# Reading an interface: minibinder mutants against a DUF2004 protein

The target is a DUF2004 domain-containing protein from Bacillaceae, or one domain of it: MEEFVEWFVHMMKSKFGVEVQPERIGSESTELYHDEIDEALIPPNHLEKLPDPLLFQTLIYIDEEENEWIAGIVINEFSKEWLYIVWLKNGEAVSYSFLD

The starting design is an 86-residue minibinder: MSSEILKEMTKKYSNARPEDLERFKNDLIELAPEIVEEGIPLSKVLLLFLLVFLKAGVNDNELFAKLFREFKRAFLEAVREYKARQ

Here is the predicted structure of the unmutated complex.
């Protein structure tokens, strides 16, 4: 949990220029099957390259301008390696990354 | 993906307070049949939970996780009960 929060704080500042109060971050994980995933969250052509089901760690923050930020991390359930990251701003994807 | 159900819920709870969360859960349970029939992806429903919790000022990590698990369980139970009667 602290690992994801520290990463999120760093990325919000470095990638989007947003200072984040760590105690105001919401975070939770869940399993999602491919047919449970909205296309705006993960495009189908990306999704087909990822495990089914996905272990999905989500971090959410509302900034001072009331922008809604979401980072979603797809994690290999067995190795715990991060496979894919999506960033949403106000419900729209602003970044997708496959990780090696 | 645009859904009138989720848009209405987002508007209804746009200024959520902690005391609104029990009503939010009950609304989700009541709407589960319509959410299923419209084919709304579970990921959209779960993201709505997170947003409403954060707007309600839930800033304790253990409480946040507890609420998420409870709402997910309650919603999926409502979905399962609906599907069993079809």
């Amino acid at each position: 949990m602290e690992e994801f929060v520290e990463w999120f704080v760093h990325m919000m500042k470095s990638k989007f220029g947003v200072e984040v109060q760590p105690e105001r971050i919401g975070s939770e994980s869940t399993e999602l099957y491919h047919d449970e995933i909205d296309e705006a969250l993960i495009p189908p052509n990306h999704l087909e390259k990822l495990p089914d089901p996905l272990l999905f760690q989500t971090l959410i923050y509302i900034d001072e301008e009331e922008n809604e930020w979401i980072a979603g991390i797809v994690i290999n359930e067995f190795s715990k390696e991060w496979l894919y990251i999506v960033w949403l701003k106000n419900g729209e994807a602003v970044s997708y990354s496959f990780l090696d | 993906m645009s859904s009138e159900i989720l848009k209405e819920m987002t508007k209804k709870y746009s200024n959520a307070r902690p005391e609104d969360l029990e009503r939010f859960k009950n609304d989700l349970i009541e709407l589960a049949p319509e959410i299923v029939e419209e084919g709304i992806p579970l990921s959209k429903v779960l993201l709505l939970f997170l947003l409403v919790f954060l707007k309600a000022g839930v800033n304790d990590n253990e409480l946040f996780a507890k609420l998420f698990r409870e709402f997910k369980r309650a919603f999926l139970e409502a979905v399962r009960e609906y599907k069993a009667r079809q």

The site is a stretch of β-sheet where the target's Ile60, Ile62 and Ile70 lie among acidic residues such as Glu28 and Glu68. The binder's third helix crosses this sheet and begins beside target Glu36 and Asp38, while its fourth helix follows the target strand from Gly26 to Thr30.

No affinities or structures have been measured here: all are predictions. Every change is made to the binder, and each mutant is built on, and compared with, the best design so far.

## Lys44 to Asn

Q: Does the Lys44 to Asn mutant bind more tightly than the starting design?

A: Yes, it is predicted to bind far more tightly. Early in helix 3, lysine rests against target Asp38. Asparagine keeps that contact and adds a hydrogen bond, suggesting that a short, well-placed donor matters more here than positive charge. Asn44 is carried forward.

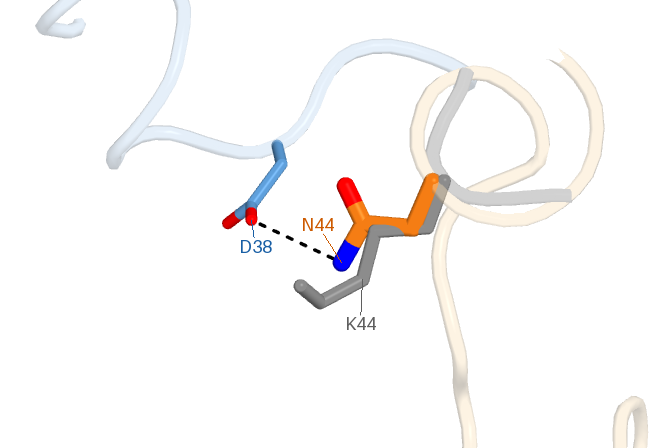
Lys44 to Asn beside target Asp38, with the old side chain gray, the new one orange and the target blue. Throughout, dashed lines are the polar contacts of just the one model drawn; only those that persist from model to model count as bonds in the text.

## Asn44 to Leu, Leu47 to Lys

Q: Does Asn44 to Leu with Leu47 to Lys improve binding?

A: No, predicted binding is much worse. Leu44 cannot make the hydrogen bond to target Asp38. Position 47 leaves target Ile70 for Gly91 and a salt bridge with Glu92, and the binder docks differently. Either change could be responsible.

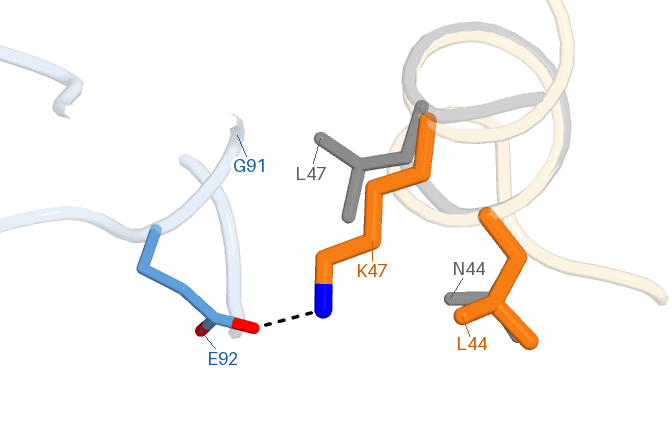
Asn44 to Leu and Leu47 to Lys with target Gly91 and Glu92, the old binder overlaid on the new pose.

## Leu42 to Phe, Phe64 to Tyr

Q: With Leu42 to Phe and Phe64 to Tyr, is binding tightened or loosened?

A: Greatly loosened, by the look of the prediction. Leu42 normally nestles against target Leu32 and Glu36, and Phe64 against Gly26. Larger side chains may crowd these spots, but the mutant cannot be placed reliably enough to tell.

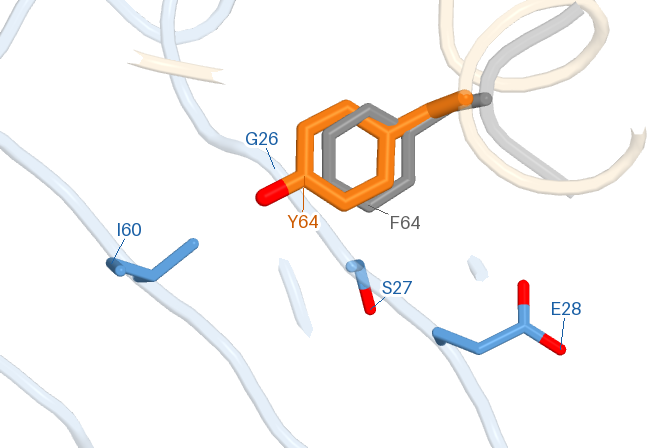
Phe64 to Tyr with target Gly26, Ser27, Glu28 and Ile60.

## Leu51 to Asn

Q: Does Leu51 to Asn leave binding intact?

A: No, it severely impairs predicted binding. From helix 3, leucine covers target Ile60, Ile62 and Glu68. Asparagine only hydrogen-bonds to Glu68, and the binder's Lys55 loses its salt bridge to that residue. The polar contact apparently cannot repay the lost hydrophobic packing.

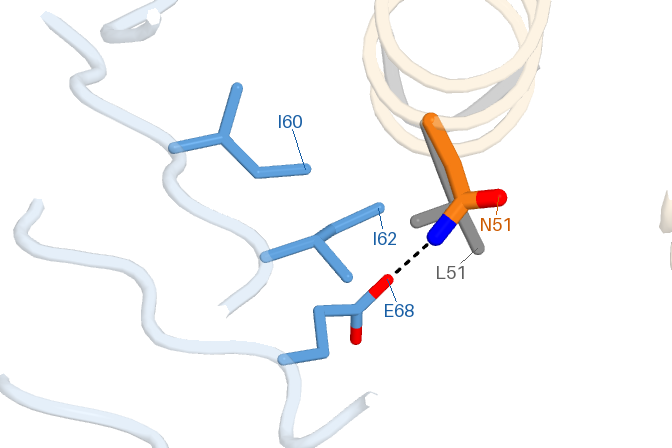
Leu51 to Asn with target Ile60, Ile62 and Glu68.

## Lys55 to Arg, Lys72 to Thr

Q: What is the net effect of Lys55 to Arg with Lys72 to Thr?

A: A large net loss in predicted binding. Beforehand, Lys55 pairs with target Glu68 and Lys72 hydrogen-bonds to target Thr30. Threonine may be too short to reach, but the mutant's placement is too uncertain for contacts to explain the loss.

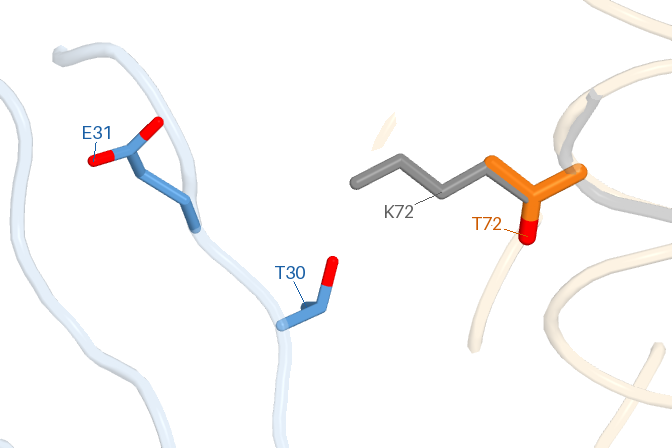
Lys72 to Thr with target Thr30 and Glu31, the mutant overlaid on the earlier pose.

## Asn61 to Asp

Q: What would you expect Asn61 to Asp to do to binding?

A: Weaken it greatly, the prediction says. In helix 4, asparagine only grazes target Met1 and Ile25, and aspartate finds no lasting partner. So little lost contact hardly explains the drop, though repulsion from the acidic target might.

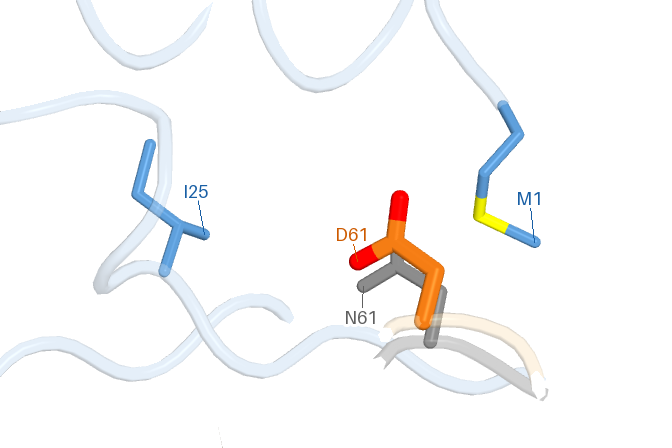
Asn61 to Asp with target Met1 and Ile25.

## Asn61 to Lys

Q: Does the Asn61 to Lys mutant bind more tightly than the best design so far?

A: Yes, more tightly, as modelled. Lysine replaces those glancing contacts with a salt bridge to target Glu2, and the binder's Leu50 gains contact with target Glu28. Together with the aspartate result, this suggests that the position prefers positive charge. Lys61 is kept.

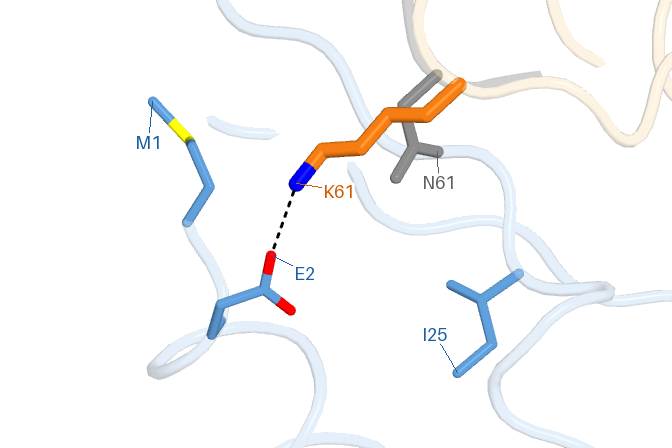
Asn61 to Lys with target Met1, Glu2 and Ile25.

## Leu51 to Tyr, Leu54 to Ala, Asn59 to Phe

Q: Do Leu51 to Tyr, Leu54 to Ala and Asn59 to Phe improve binding?

A: Yes, predicted binding improves. In the loop after helix 3, Asn59 merely brushes target Glu23 and Arg24, whereas phenylalanine lies against Arg24 and Ile25. Tyr51 keeps target Ile62 and Glu68 but leaves Ile60, which the smaller Ala54 still touches. Lys55 gains a salt bridge with target Glu66, although helix 3 loses some other packing. The new loop contact plausibly helps, but the changes cannot be credited separately. All three are kept.

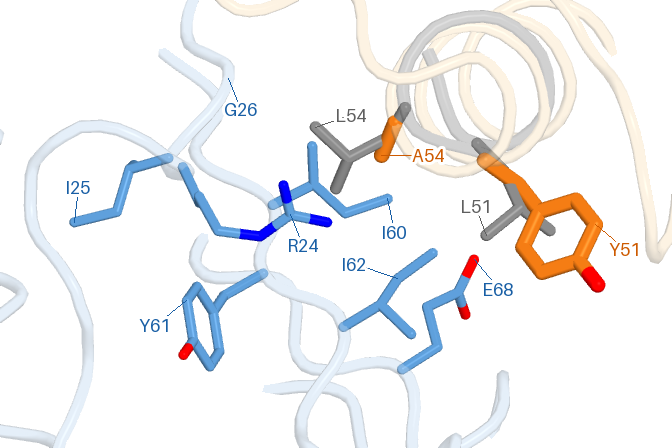
Leu51 to Tyr and Leu54 to Ala with target residues including Ile60, Tyr61, Ile62 and Glu68.

## Pro41 to Lys, Leu47 to Phe, Phe59 to Lys

Q: With Pro41 to Lys, Leu47 to Phe and Phe59 to Lys, is binding tightened or loosened?

A: Loosened, going by the prediction. Lys41 adds a hydrogen bond to the backbone of target Asp35, and Phe47 spreads beyond target Ile70 to Leu41, Phe56, Thr58 and Leu88. But Lys59 trades ring packing for a positive charge beside target Arg24, which may outweigh those additions.

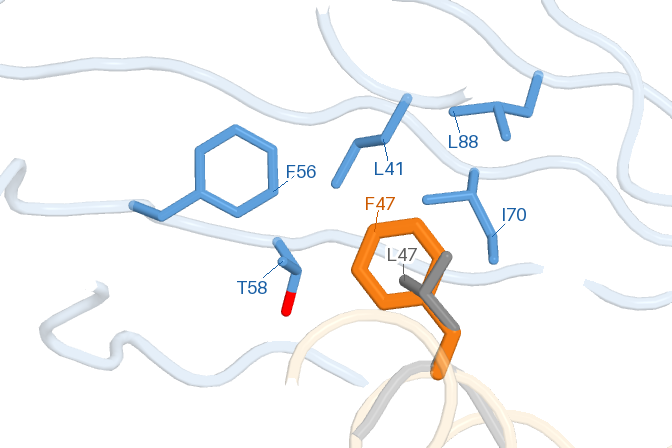
Leu47 to Phe with target Leu41, Phe56, Thr58, Ile70 and Leu88.

## Pro41 to Glu, Asn44 to His

Q: Do Pro41 to Glu and Asn44 to His leave binding intact?

A: No, they badly impair predicted binding. Both original residues lean on target Asp38. Glu41 brings a negative charge close to it, while His44 keeps a hydrogen bond but loses the packing. Repulsion and poorer fit could both contribute.

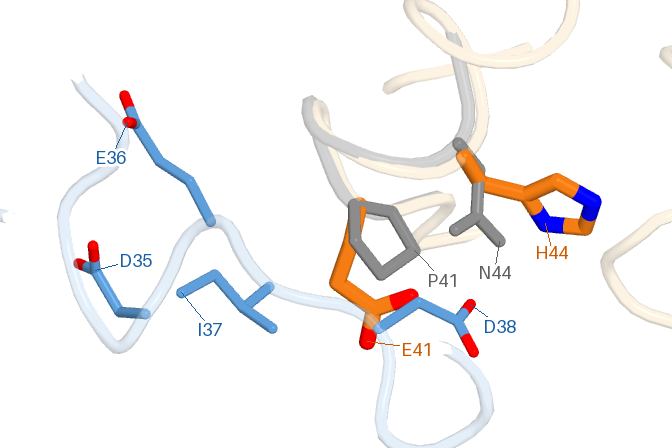
Pro41 to Glu and Asn44 to His with target Asp35 through Asp38.

## Leu42 to Tyr, Tyr51 to Gln

Q: What is the net effect of Leu42 to Tyr with Tyr51 to Gln?

A: A net loss in computed binding. Tyr42 preserves leucine's contacts. Gln51 hydrogen-bonds to target Glu68 but gives up Ile62, and Lys55 loses its bridge to target Glu66. The resemblance to Asn51 makes position 51 the likelier cause.

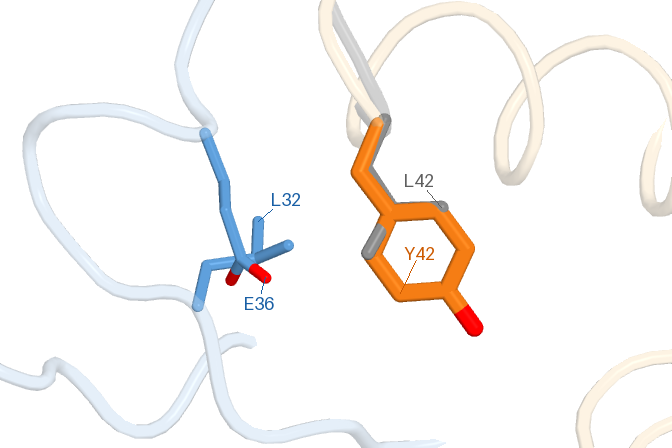
Leu42 to Tyr with target Leu32 and Glu36.

## Phe59 to Gln

Q: What should we expect Phe59 to Gln to do to binding?

A: It is expected to weaken it. Glutamine stays against target Arg24 but lets go of Ile25. This lone change suggests that the ring's hydrophobic contact matters.

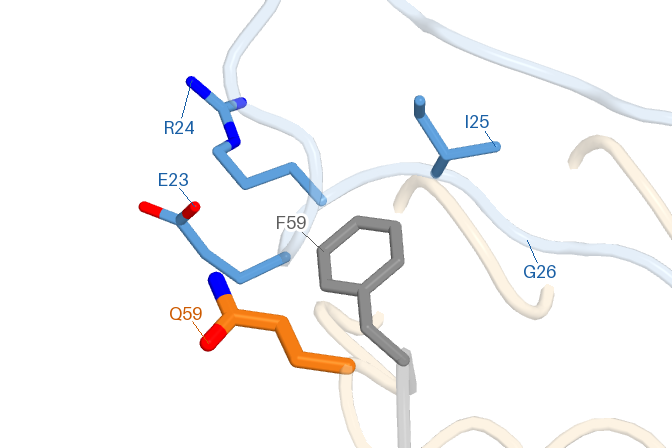
Phe59 to Gln with target Glu23 through Gly26.

## Thr10 to Lys

Q: Does the Thr10 to Lys mutant bind more tightly than the best design so far?

A: No, about as tightly, by prediction. In helix 1, threonine has no regular target partner, while lysine reaches target Glu68. That salt bridge may be too exposed to water to add much. Thr10 stays.

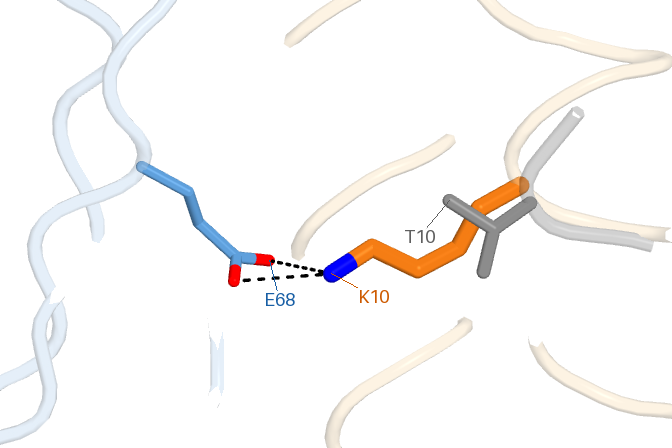
Thr10 to Lys with target Glu68.

## Ser43 to Leu

Q: Does Ser43 to Leu improve binding?

A: No, it is predicted to be roughly neutral. At the start of helix 3, serine's side-chain hydrogen bonds to the backbone of target Glu36 and Asp38 give way to packing against target Leu32, Ile37 and Leu41. The main-chain bond to Glu36 survives, and the trade seems even. Ser43 stays.

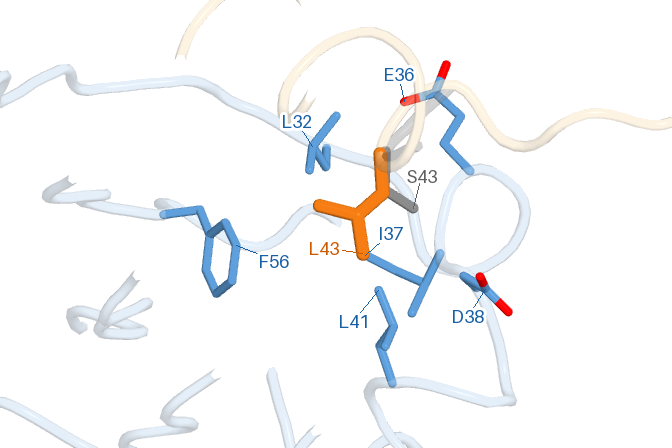
Ser43 to Leu with target residues including Leu32, Glu36, Ile37 and Leu41.

## Phe59 to Trp, Lys61 to Phe, Lys72 to Arg

Q: With Phe59 to Trp, Lys61 to Phe and Lys72 to Arg, is binding tightened or loosened?

A: Loosened, as modelled. Trp59 retains target Arg24 and Ile25, and Arg72 swaps target Thr30 for the Glu31 backbone and a salt bridge with Glu36. Position 61 loses its charge and its contact with target Met1, while Phe64 slips off target Gly26 and Ser27. These helix 4 losses may dominate.

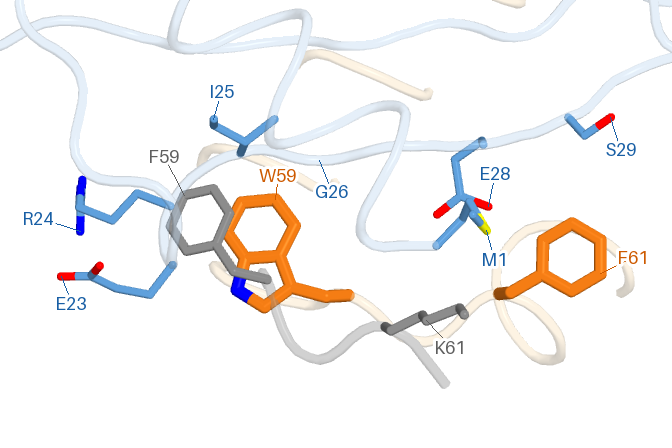
Phe59 to Trp and Lys61 to Phe with target residues including Met1, Arg24, Ile25 and Glu28.

## Phe75 to Tyr, Leu76 to Arg

Q: Do Phe75 to Tyr and Leu76 to Arg leave binding intact?

A: Yes, and they are predicted to improve it. Neither original helix 4 residue consistently reaches the target. Arg76 now forms a salt bridge with target Glu36, lies against Tyr33 and hydrogen-bonds to the Glu31 backbone, while Tyr75 only skims Glu36. Arginine looks the likelier contributor, but it is not tested alone, and packing shifts elsewhere too. Both are kept.

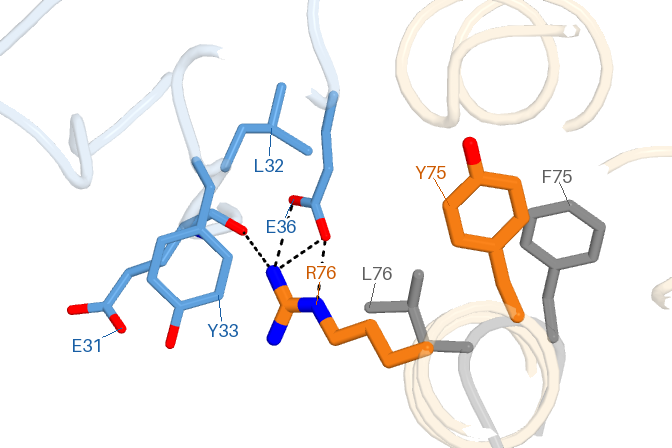
Phe75 to Tyr and Leu76 to Arg with target Glu31, Leu32, Tyr33 and Glu36, the old binder overlaid on the new pose.

## Leu46 to His

Q: What is the net effect of Leu46 to His?

A: Essentially none on predicted binding. This helix 3 position keeps target Thr30 and exchanges Phe56 for Thr58, a partly polar patch that seems to accept either side chain. Leu46 stays.

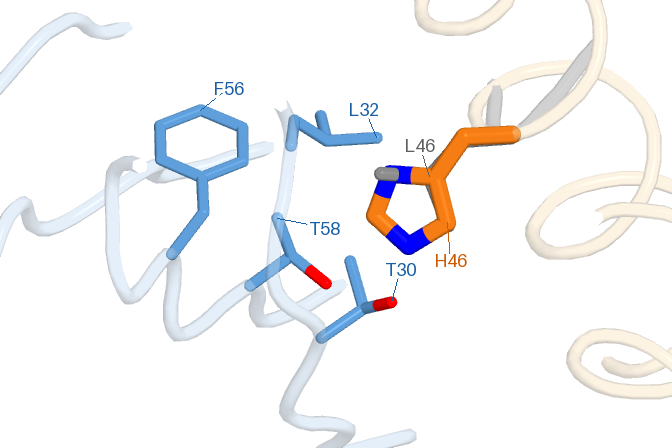
Leu46 to His with target Thr30, Leu32, Phe56 and Thr58.

## Leu42 to Gln, Phe64 to Trp

Q: What would you expect from Leu42 to Gln with Phe64 to Trp?

A: Weaker binding, according to the prediction. Gln42 keeps leucine's contacts and adds a hydrogen bond to target Glu36. Trp64 moves from target Glu28 to Gly26 and Ile60, and the binder's Leu50 also loses Glu28. The contacts do not single out a cause.

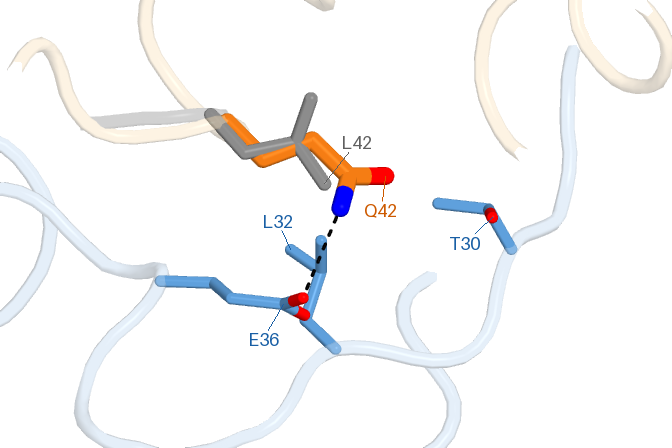
Leu42 to Gln with target Thr30, Leu32 and Glu36.

## Met1 to Asp, Leu50 to Ile

Q: Does the mutant with Met1 to Asp and Leu50 to Ile bind more tightly?

A: No, predicted binding is about the same. Binder position 1 has no lasting target contact either way. In helix 3, Ile50 keeps target Thr58 and Ile60 and trades Glu28 for Ile70, apparently an equivalent fit. Neither change is kept.

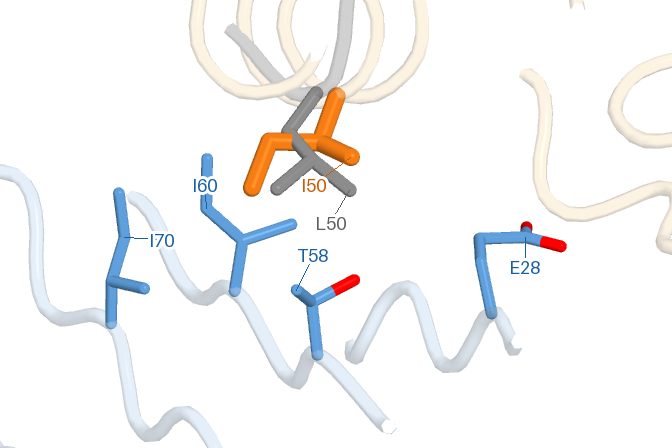
Leu50 to Ile with target Glu28, Thr58, Ile60 and Ile70.

## What this target wants

The best design overall carries Asn44, Tyr51, Ala54, Phe59, Lys61, Tyr75 and Arg76. Its interface is confidently modelled, and its predicted binding is far better than the starting design's.

Its sequence is: MSSEILKEMTKKYSNARPEDLERFKNDLIELAPEIVEEGIPLSNVLLLFLYVFAKAGVFDKELFAKLFREFKRAYREAVREYKARQ

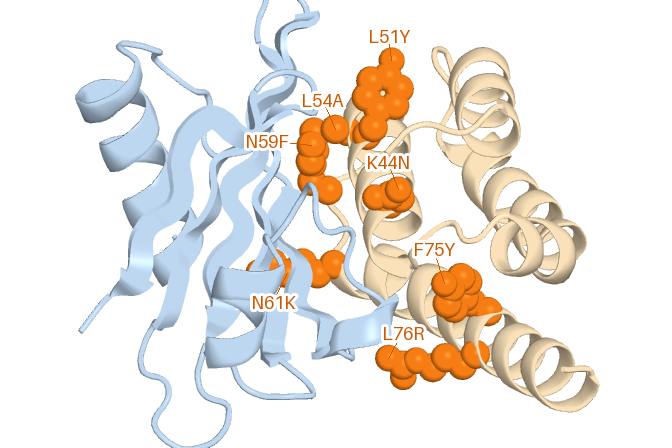
The final complex, with the target pale blue, the binder pale orange and side chains that differ from the start as orange spheres.

The predictions favor a hydrophobic center with well-placed polar contacts around it. On the binder, Leu46, Leu47, Leu50, Tyr51 and Ala54 cover the sheet, with Phe64 and Phe68 alongside. Position 51 does best with a large side chain against target Ile62, and position 59 with a ring against target Arg24 and Ile25. Positions 43, 46 and 50 allow some variation.

At the start of helix 3, Leu42 and Ser43 hold target Glu36 through backbone hydrogen bonds, and a short, neutral donor at 44 suits target Asp38. Around the rim, the predictions favor long, positive side chains: Lys55, Lys61 and Arg76 meet target Glu66, Glu2 and Glu36, while Lys72 bonds to target Thr30.

They disfavor polar amides at 51 and 59, negative charge at 61 and, less certainly, like charges beside target Asp38 or Arg24. An added hydrogen bond or salt bridge does not guarantee a predicted gain, especially when it costs hydrophobic packing.